# Designing a minibinder against diphthamide biosynthesis protein 3

The target is diphthamide biosynthesis protein 3 from *Diacronema lutheri*.

Target sequence: MVSNDVPVYDSIAFKDMEFDASTQTYWHACPCGDMFVISADELRSGETIAHCNDCSLIIRVQLDGDAKRLLGMGDAIAVDPARGACDHEPLAVPVPT

Starting binder: SRLRGLSKEELLEFFKNDRPEFVKEFAELVKEGDLDEAVEIMENIVEALGDKAGDEAREALEKLKAAKGGSKLEFYKKPSKLFKIIVRIAS

The two are predicted to dock like this:
């Protein structure tokens, strides 16, 4: 019911965002007729709010583990769901188990 | 898309009566890469406006047609202006 700090028009799953490879920008149609945009770099930096280019509406982009892997966020390392947390860095996790 | 098969009069009425849903359905066409159909839909709405459309709407439509050769993102930027012109004329 109550969103975090900022009321959003909608929350959109990352997989439902369109991607433009030439500009590295994710976008989604806004009901005003323009689009919400957020760059891949903004998502990688921890931003999840996409702003409309024309009006004041915003959406929250929902990132899951697959999205984070695709973006290279928080884990430049291969994701291995079976791997124990105790492995150390080369990763923080030297070998998959 | 729900926009397929609608007459020009039905398209104009849909746009006027439920613009957010029209925009959603239009964006689905662009997402699917059906840019020729997206242009045809906007051509039909401008035609339904008739003489009210004026040069501004026709110029915006030509820019939309020219954008078919670009990315979906660049294409989608053009309808925003045309939507605003149509809202002004039809309101």
């Amino acid at each position: 019911m109550v969103s975090n700090d900022v009321p959003v028009y909608d929350s959109i799953a990352f997989k439902d965002m369109e991607f433009d490879a030439s500009t590295q920008t994710y976008w989604h149609a806004c009901p005003c007729g323009d689009m919400f945009v957020i760059s891949a770099d903004e998502l990688r930096s921890g931003e999840t709010i996409a702003h409309c280019n024309d009006c004041s509406l915003i959406i929250r982009v929902q990132l899951d583990g697959d999205a984070k892997r695709l973006l290279g966020m928080g884990d430049a390392i291969a994701v291995d769901p079976a791997r124990g947390a105790c492995d150390h860095e080369p990763l923080a996790v030297p070998v998959p188990t | 898309s729900r926009l397929r098969g609608l007459s020009k009069e039905e398209l104009l009425e849909f746009f006027k009566n439920d613009r957010p849903e029209f925009v959603k359905e239009f964006a689905e066409l662009v997402k699917e890469g059906d840019l020729d159909e997206a242009v045809e839909i906007m051509e039909n709405i401008v035609e339904a406006l008739g003489d009210k459309a004026g040069d501004e709407a026709r110029e915006a439509l030509e820019k939309l047609k020219a954008a078919k050769g670009g990315s979906k993102l660049e294409f989608y930027k053009k309808p925003s202006k045309l939507f605003k012109i149509i809202v002004r004329i039809a309101s």

All complexes here are computed models, so every binding outcome is a prediction rather than a measurement.

## Arg19Gln/Ala27Val/Ser80Asn/Phe83Asn

In binder helix 2, Arg19 grazes target Pro31 and Cys32, and Ala27 grazes Ala29. In helix 5, Ser80 and Phe83 rest against target Asp34 and Gly33, respectively. These replacements make predicted binding weaker, with no reliable pose. Losing the ring over Gly33 may matter, though no replacement is isolated.

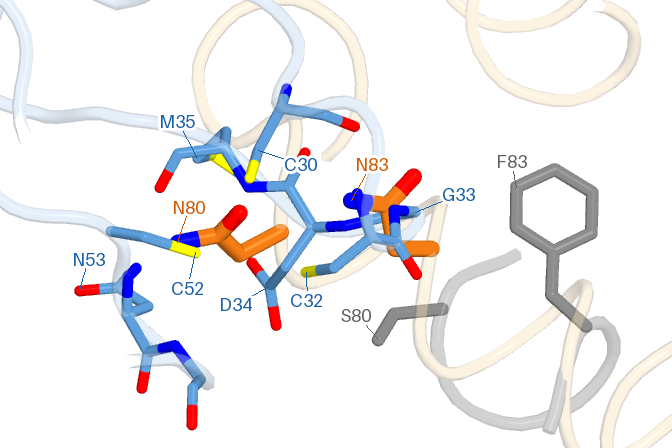
Ser80Asn/Phe83Asn overlaid on the earlier pose near target Gly33 and Asp34, with old side chains gray, new ones orange and target residues blue. The close-ups each come from a single predicted structure, whose polar contacts are dashed; the description keeps to bonds found in a majority of the models.

## Leu73His

Binder Leu73, in helix 5, lies against target Asp20, Trp27 and Met35. Following Leu73His, the binder is predicted to bind more weakly. Its placement becomes uncertain, perhaps because a polar ring suits the greasy Trp27 and Met35 surface poorly.

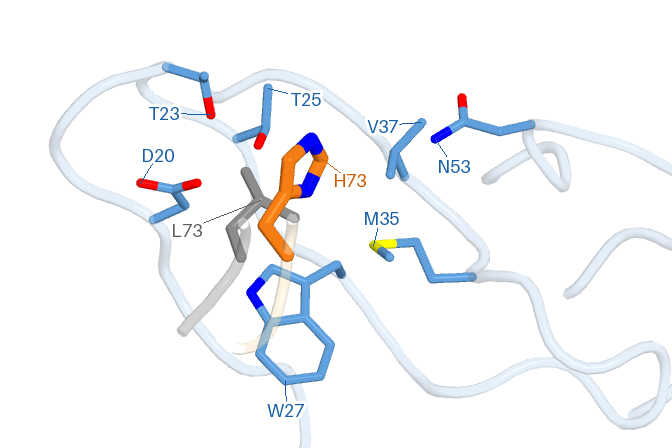
Leu73His near target Asp20, Trp27 and Met35.

## Arg19Val/Pro20Asp/Leu73Ala/Lys84Leu

Alongside binder positions 19 and 73, this trial changes Pro20, which meets target Pro31, and Lys84, which forms a salt bridge with target Asp54. The modeled complex is destabilized and has no dependable pose. Removing both hydrophobic bulk and a charge pair could explain this.

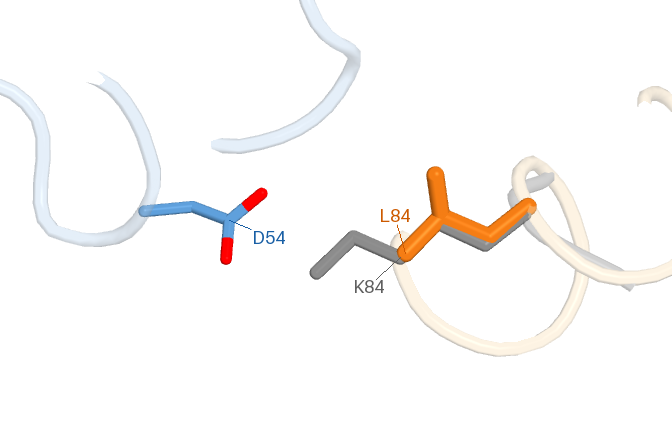
Lys84Leu overlaid on the earlier pose beside target Asp54.

## Ile45Val/Ser71Thr/Leu73Met/Tyr76Phe

Binder Ile45, in helix 3, makes no steady target contact, while loop residue Ser71 hydrogen-bonds to target Asp20. Tyr76, a turn beyond Leu73, covers target Trp27, Ala29 and Met35. These conservative replacements weaken predicted binding. No clear pose emerges to show which is responsible.

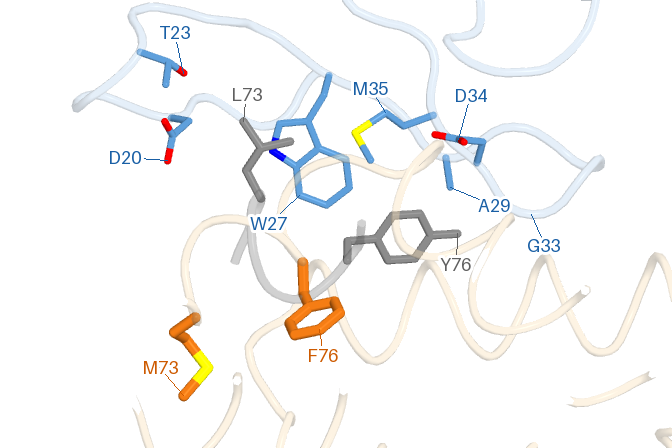
Leu73Met/Tyr76Phe overlaid on the earlier pose near target Trp27, Ala29 and Met35.

## Lys31Gly/Lys72Met/Leu73Ile/Ser80Gly

Binder Lys31 leans on target Glu18, and Lys72 brushes Glu18 and Trp27; Leu73 and Ser80 also change. This binder is expected to bind more weakly, and its position is unresolved. The glycines may loosen their helices, and both lost lysines sat beside an acidic residue.

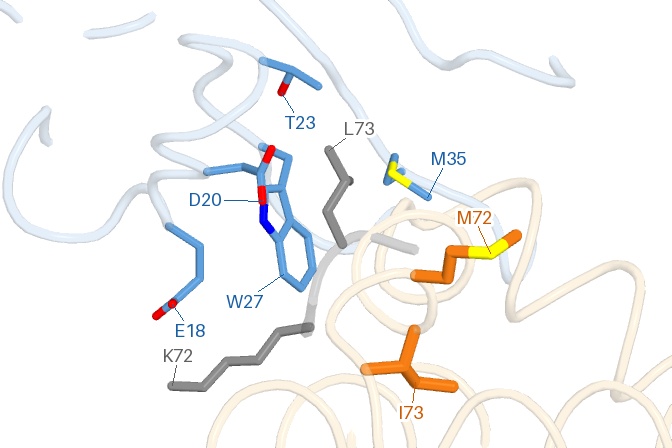
Lys72Met/Leu73Ile overlaid on the earlier pose near target Glu18, Asp20 and Trp27.

## Lys77His

Binder Lys77, in helix 5, just reaches target Met35. When Lys77His is modeled, the complex is destabilized and cannot be placed with confidence. So light a contact explains little, although histidine is generally less favorable in helices.

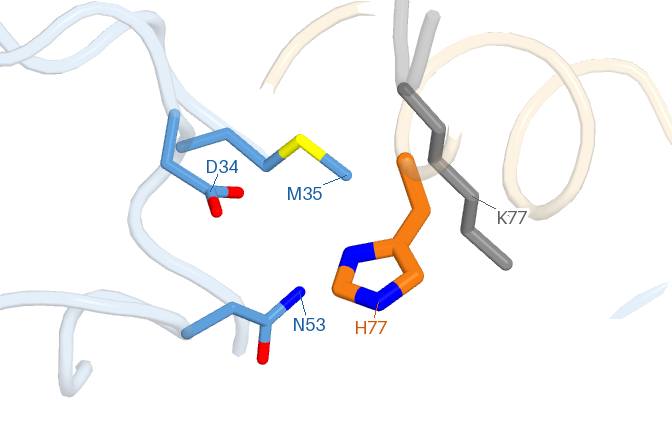
Lys77His near target Asp34 and Met35.

## Arg19Lys/Lys72Leu/Ser80Thr/Phe83Leu

Binder Arg19 and Lys72 are peripheral, whereas Ser80 and Phe83 sit against target Asp34 and Gly33. The replacements make predicted binding weaker, without a trustworthy pose. Glycine leaves backbone exposed, which a flat ring may cover better than leucine, but the effects cannot be separated.

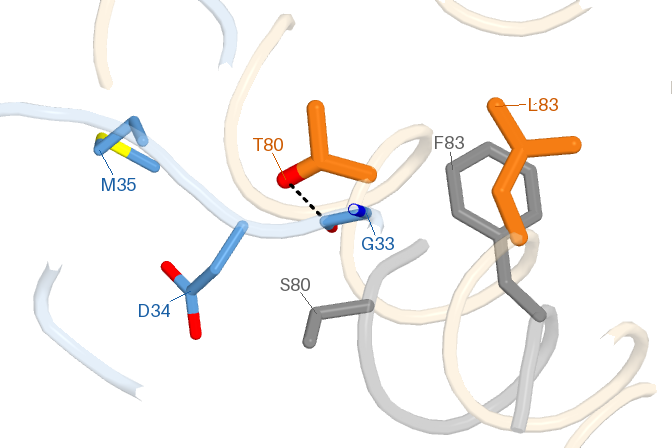
Ser80Thr/Phe83Leu near target Gly33, Asp34 and Met35.

## Tyr76Phe

This trial removes only the hydroxyl from the binder ring covering target Trp27, Ala29 and Met35. Following Tyr76Phe, the binder is predicted to bind more weakly, and the pose is uncertain. Tyr76 shows no hydrogen bond to the target, so the contacts do not explain the loss.

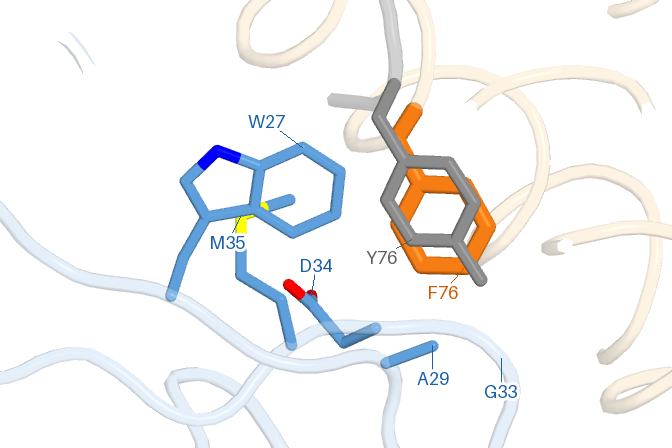
Tyr76Phe near target Trp27, Ala29 and Met35.

## Pro20Met

Binder Pro20, in helix 2, sits against target Pro31. With Pro20Met, the modeled complex is destabilized and lacks a convincing arrangement. Proline's compact ring may fit here, or shape the helix, in a way a larger side chain cannot.

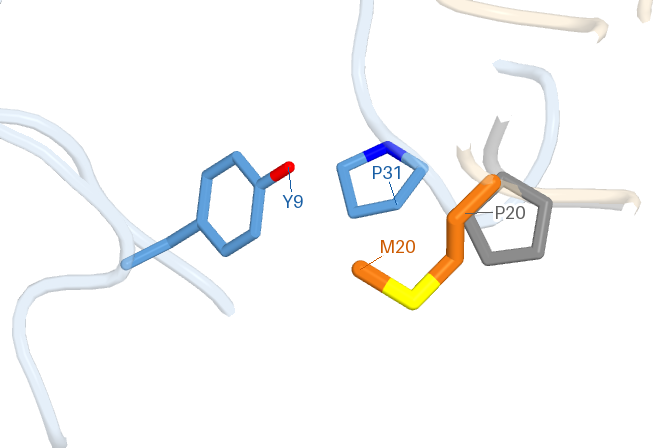
Pro20Met near target Tyr9 and Pro31.

## Leu73Met

The working design is still the starting binder, with Leu73 against target Asp20, Trp27 and Met35. Leu73Met alone makes predicted binding stronger and is carried forward. Met73 keeps those contacts and also reaches target Thr25, probably because its flexible, unbranched chain extends farther while staying hydrophobic. Its earlier appearance alongside Ile45Val/Ser71Thr/Tyr76Phe concealed this benefit.

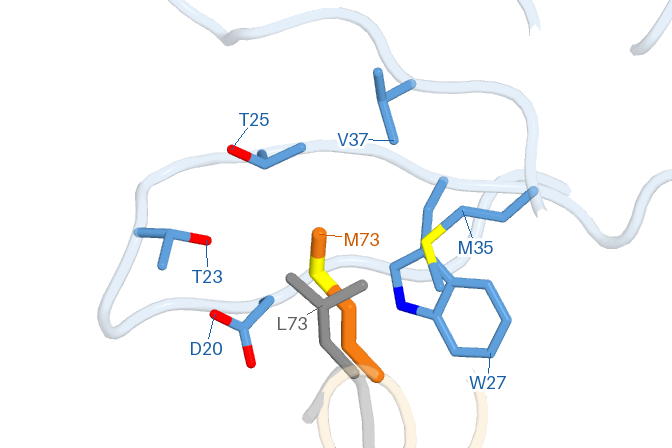
Leu73Met near target Asp20, Thr25, Trp27 and Met35.

## Val23Lys/Ala27Val/Lys72Val/Met73Phe

In the new working design, Val23 meets target Gly33, Ala27 and Lys72 graze Ala29 and Trp27, and Met73 spans its enlarged patch. Following these replacements, the binder is predicted to bind far more weakly, with no credible pose. A charge against Gly33 or a rigid ring at binder position 73 could each disrupt the fit.

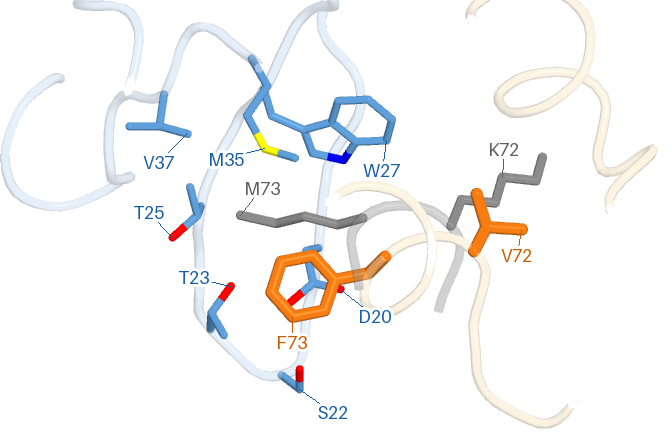
Lys72Val/Met73Phe overlaid on the earlier pose near target Asp20, Thr25, Trp27 and Met35.

## Lys31Phe/Met73Gln/Tyr76Gln/Phe83Arg

Binder Lys31 contacts target Glu18, while Met73, Tyr76 and Phe83 cover the surface from Trp27 to Gly33, with Tyr76 now also touching Asp34. When these replacements are modeled, the complex is greatly destabilized and its geometry is unreliable. Making helix 5's contact face polar probably sacrifices much of its hydrophobic packing.

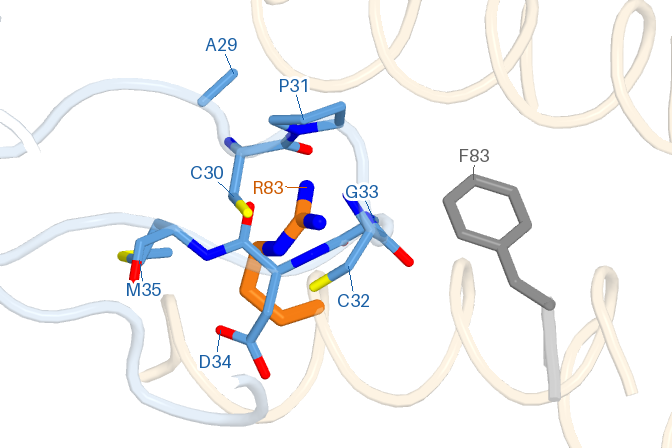
Phe83Arg overlaid on the earlier pose near target Cys32, Gly33 and Asp34.

## Lys31Arg/Lys72Phe/Tyr76Trp/Phe83Trp

This trial enlarges binder Lys31 beside target Glu18, Lys72 beside Trp27, Tyr76 over the Trp27 and Met35 patch, and Phe83 over Gly33. The replacements make predicted binding much weaker, leaving no well-defined pose. The bigger rings may crowd the interface, though none is tested alone.

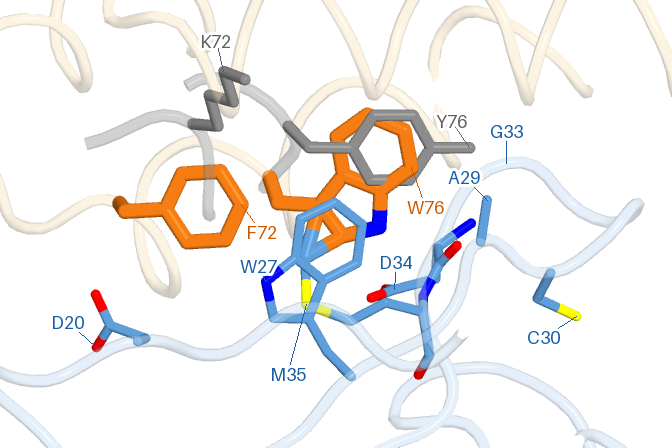
Lys72Phe/Tyr76Trp near target Trp27, Ala29 and Met35.

## Arg19Leu/Tyr76Phe/Lys77Met/Pro79Ala

In the working design, Arg19 and Pro79 have no steady target contact, Tyr76 covers its usual patch, and Lys77 now rests on target Met35. Following these replacements, the binder is predicted to bind far more strongly, and all are carried forward.

Leu19 grazes target Pro31 and Cys32, Phe76 and Met77 keep their predecessors' contacts, and Ala79 stays off the target. Elsewhere, binder Ser80 gains a hydrogen bond to the target's Gly33 backbone, and Lys84 gains a salt bridge to Asp34. Removing proline may regularize helix 5 and seat these residues better, while methionine offers target Met35 a nonpolar neighbor. No single replacement can take the credit, and Tyr76Phe was unfavorable alone in the starting binder, so its effect may depend on its surroundings.

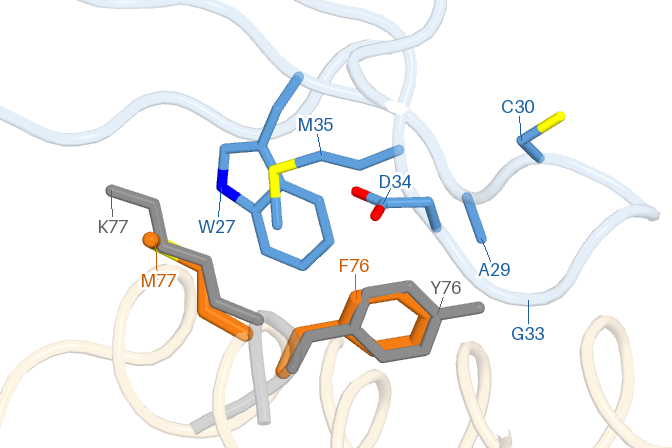
Tyr76Phe/Lys77Met near target Trp27, Ala29, Asp34 and Met35.

## Pro20Trp

Pro20 still meets target Pro31 in the updated working design. When Pro20Trp is modeled, the complex is destabilized. Yet Trp20 hydrogen-bonds to target Tyr9 and contacts Ala29, Cys30 and Pro31. The broader contact does not explain the loss; as with Pro20Met, proline's shape or backbone constraint may matter more.

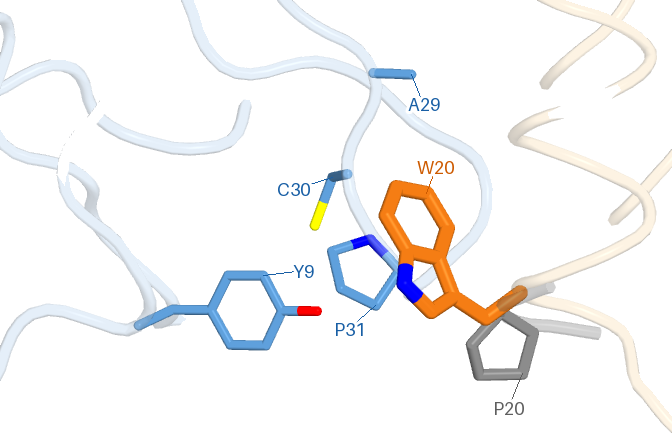
Pro20Trp near target Tyr9, Ala29, Cys30 and Pro31.

## Phe76Ala

Binder Phe76 covers target Trp27, Ala29, Asp34 and Met35. Phe76Ala makes predicted binding weaker. Ala76 reaches only Trp27, suggesting that the ring is needed to fill the space across these strands.

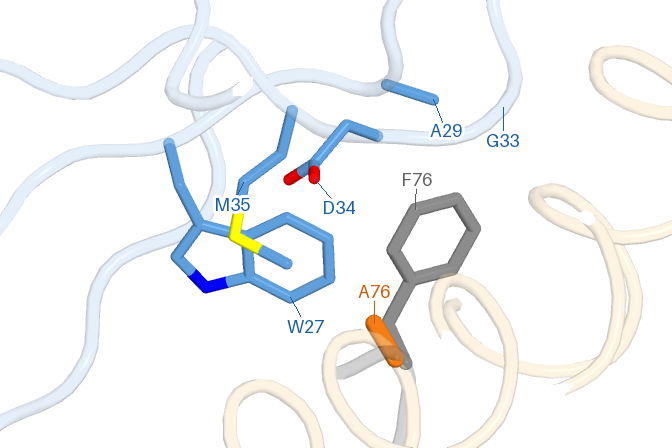
Phe76Ala near target Trp27, Ala29, Asp34 and Met35.

## What the predictions favor

The best design carries Arg19Leu/Leu73Met/Tyr76Phe/Lys77Met/Pro79Ala. It is predicted to bind far better than the starting binder, with a confidently modeled interface.

Final binder: SRLRGLSKEELLEFFKNDLPEFVKEFAELVKEGDLDEAVEIMENIVEALGDKAGDEAREALEKLKAAKGGSKMEFFMKASKLFKIIVRIAS

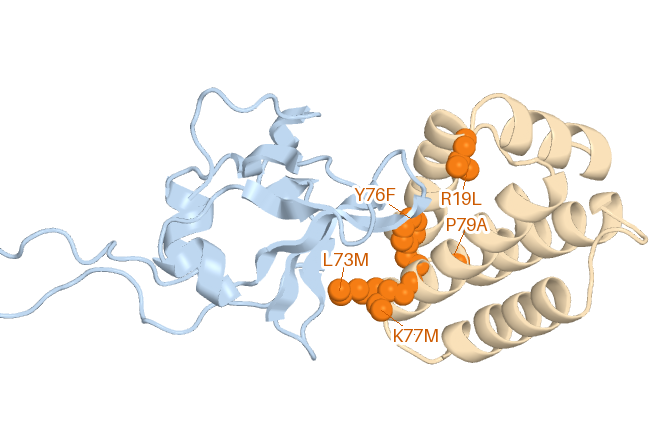
The final complex, with the target pale blue, the binder pale orange and side chains that differ from the start as orange spheres.

The predictions favor a hydrophobic face on binder helix 5 against the target strands bearing Trp27, Ala29 and Met35. Position 73 does best with flexible methionine, and position 76 with an aromatic ring, phenylalanine in the final design. Met77 adds nonpolar cover, although it and Ala79 are supported only as part of a group.

Around this core, the favored design keeps Pro20 against target Pro31, and Val23 and Phe83 over Gly33. Small hydroxyl side chains, Ser71 and Ser80, hydrogen-bond to target Asp20 and the Gly33 backbone. Lysines meet the acidic rim, with Lys31 beside target Glu18 and Lys84 paired with Asp34 and Asp54.

The models argue against histidine at binder positions 73 and 77, shrinking position 76 to alanine, and exchanging Pro20 for a large side chain, even one that touches more of the target. Less certainly, since the evidence comes from combined replacements, they disfavor making the hydrophobic face polar or loading it with bigger rings.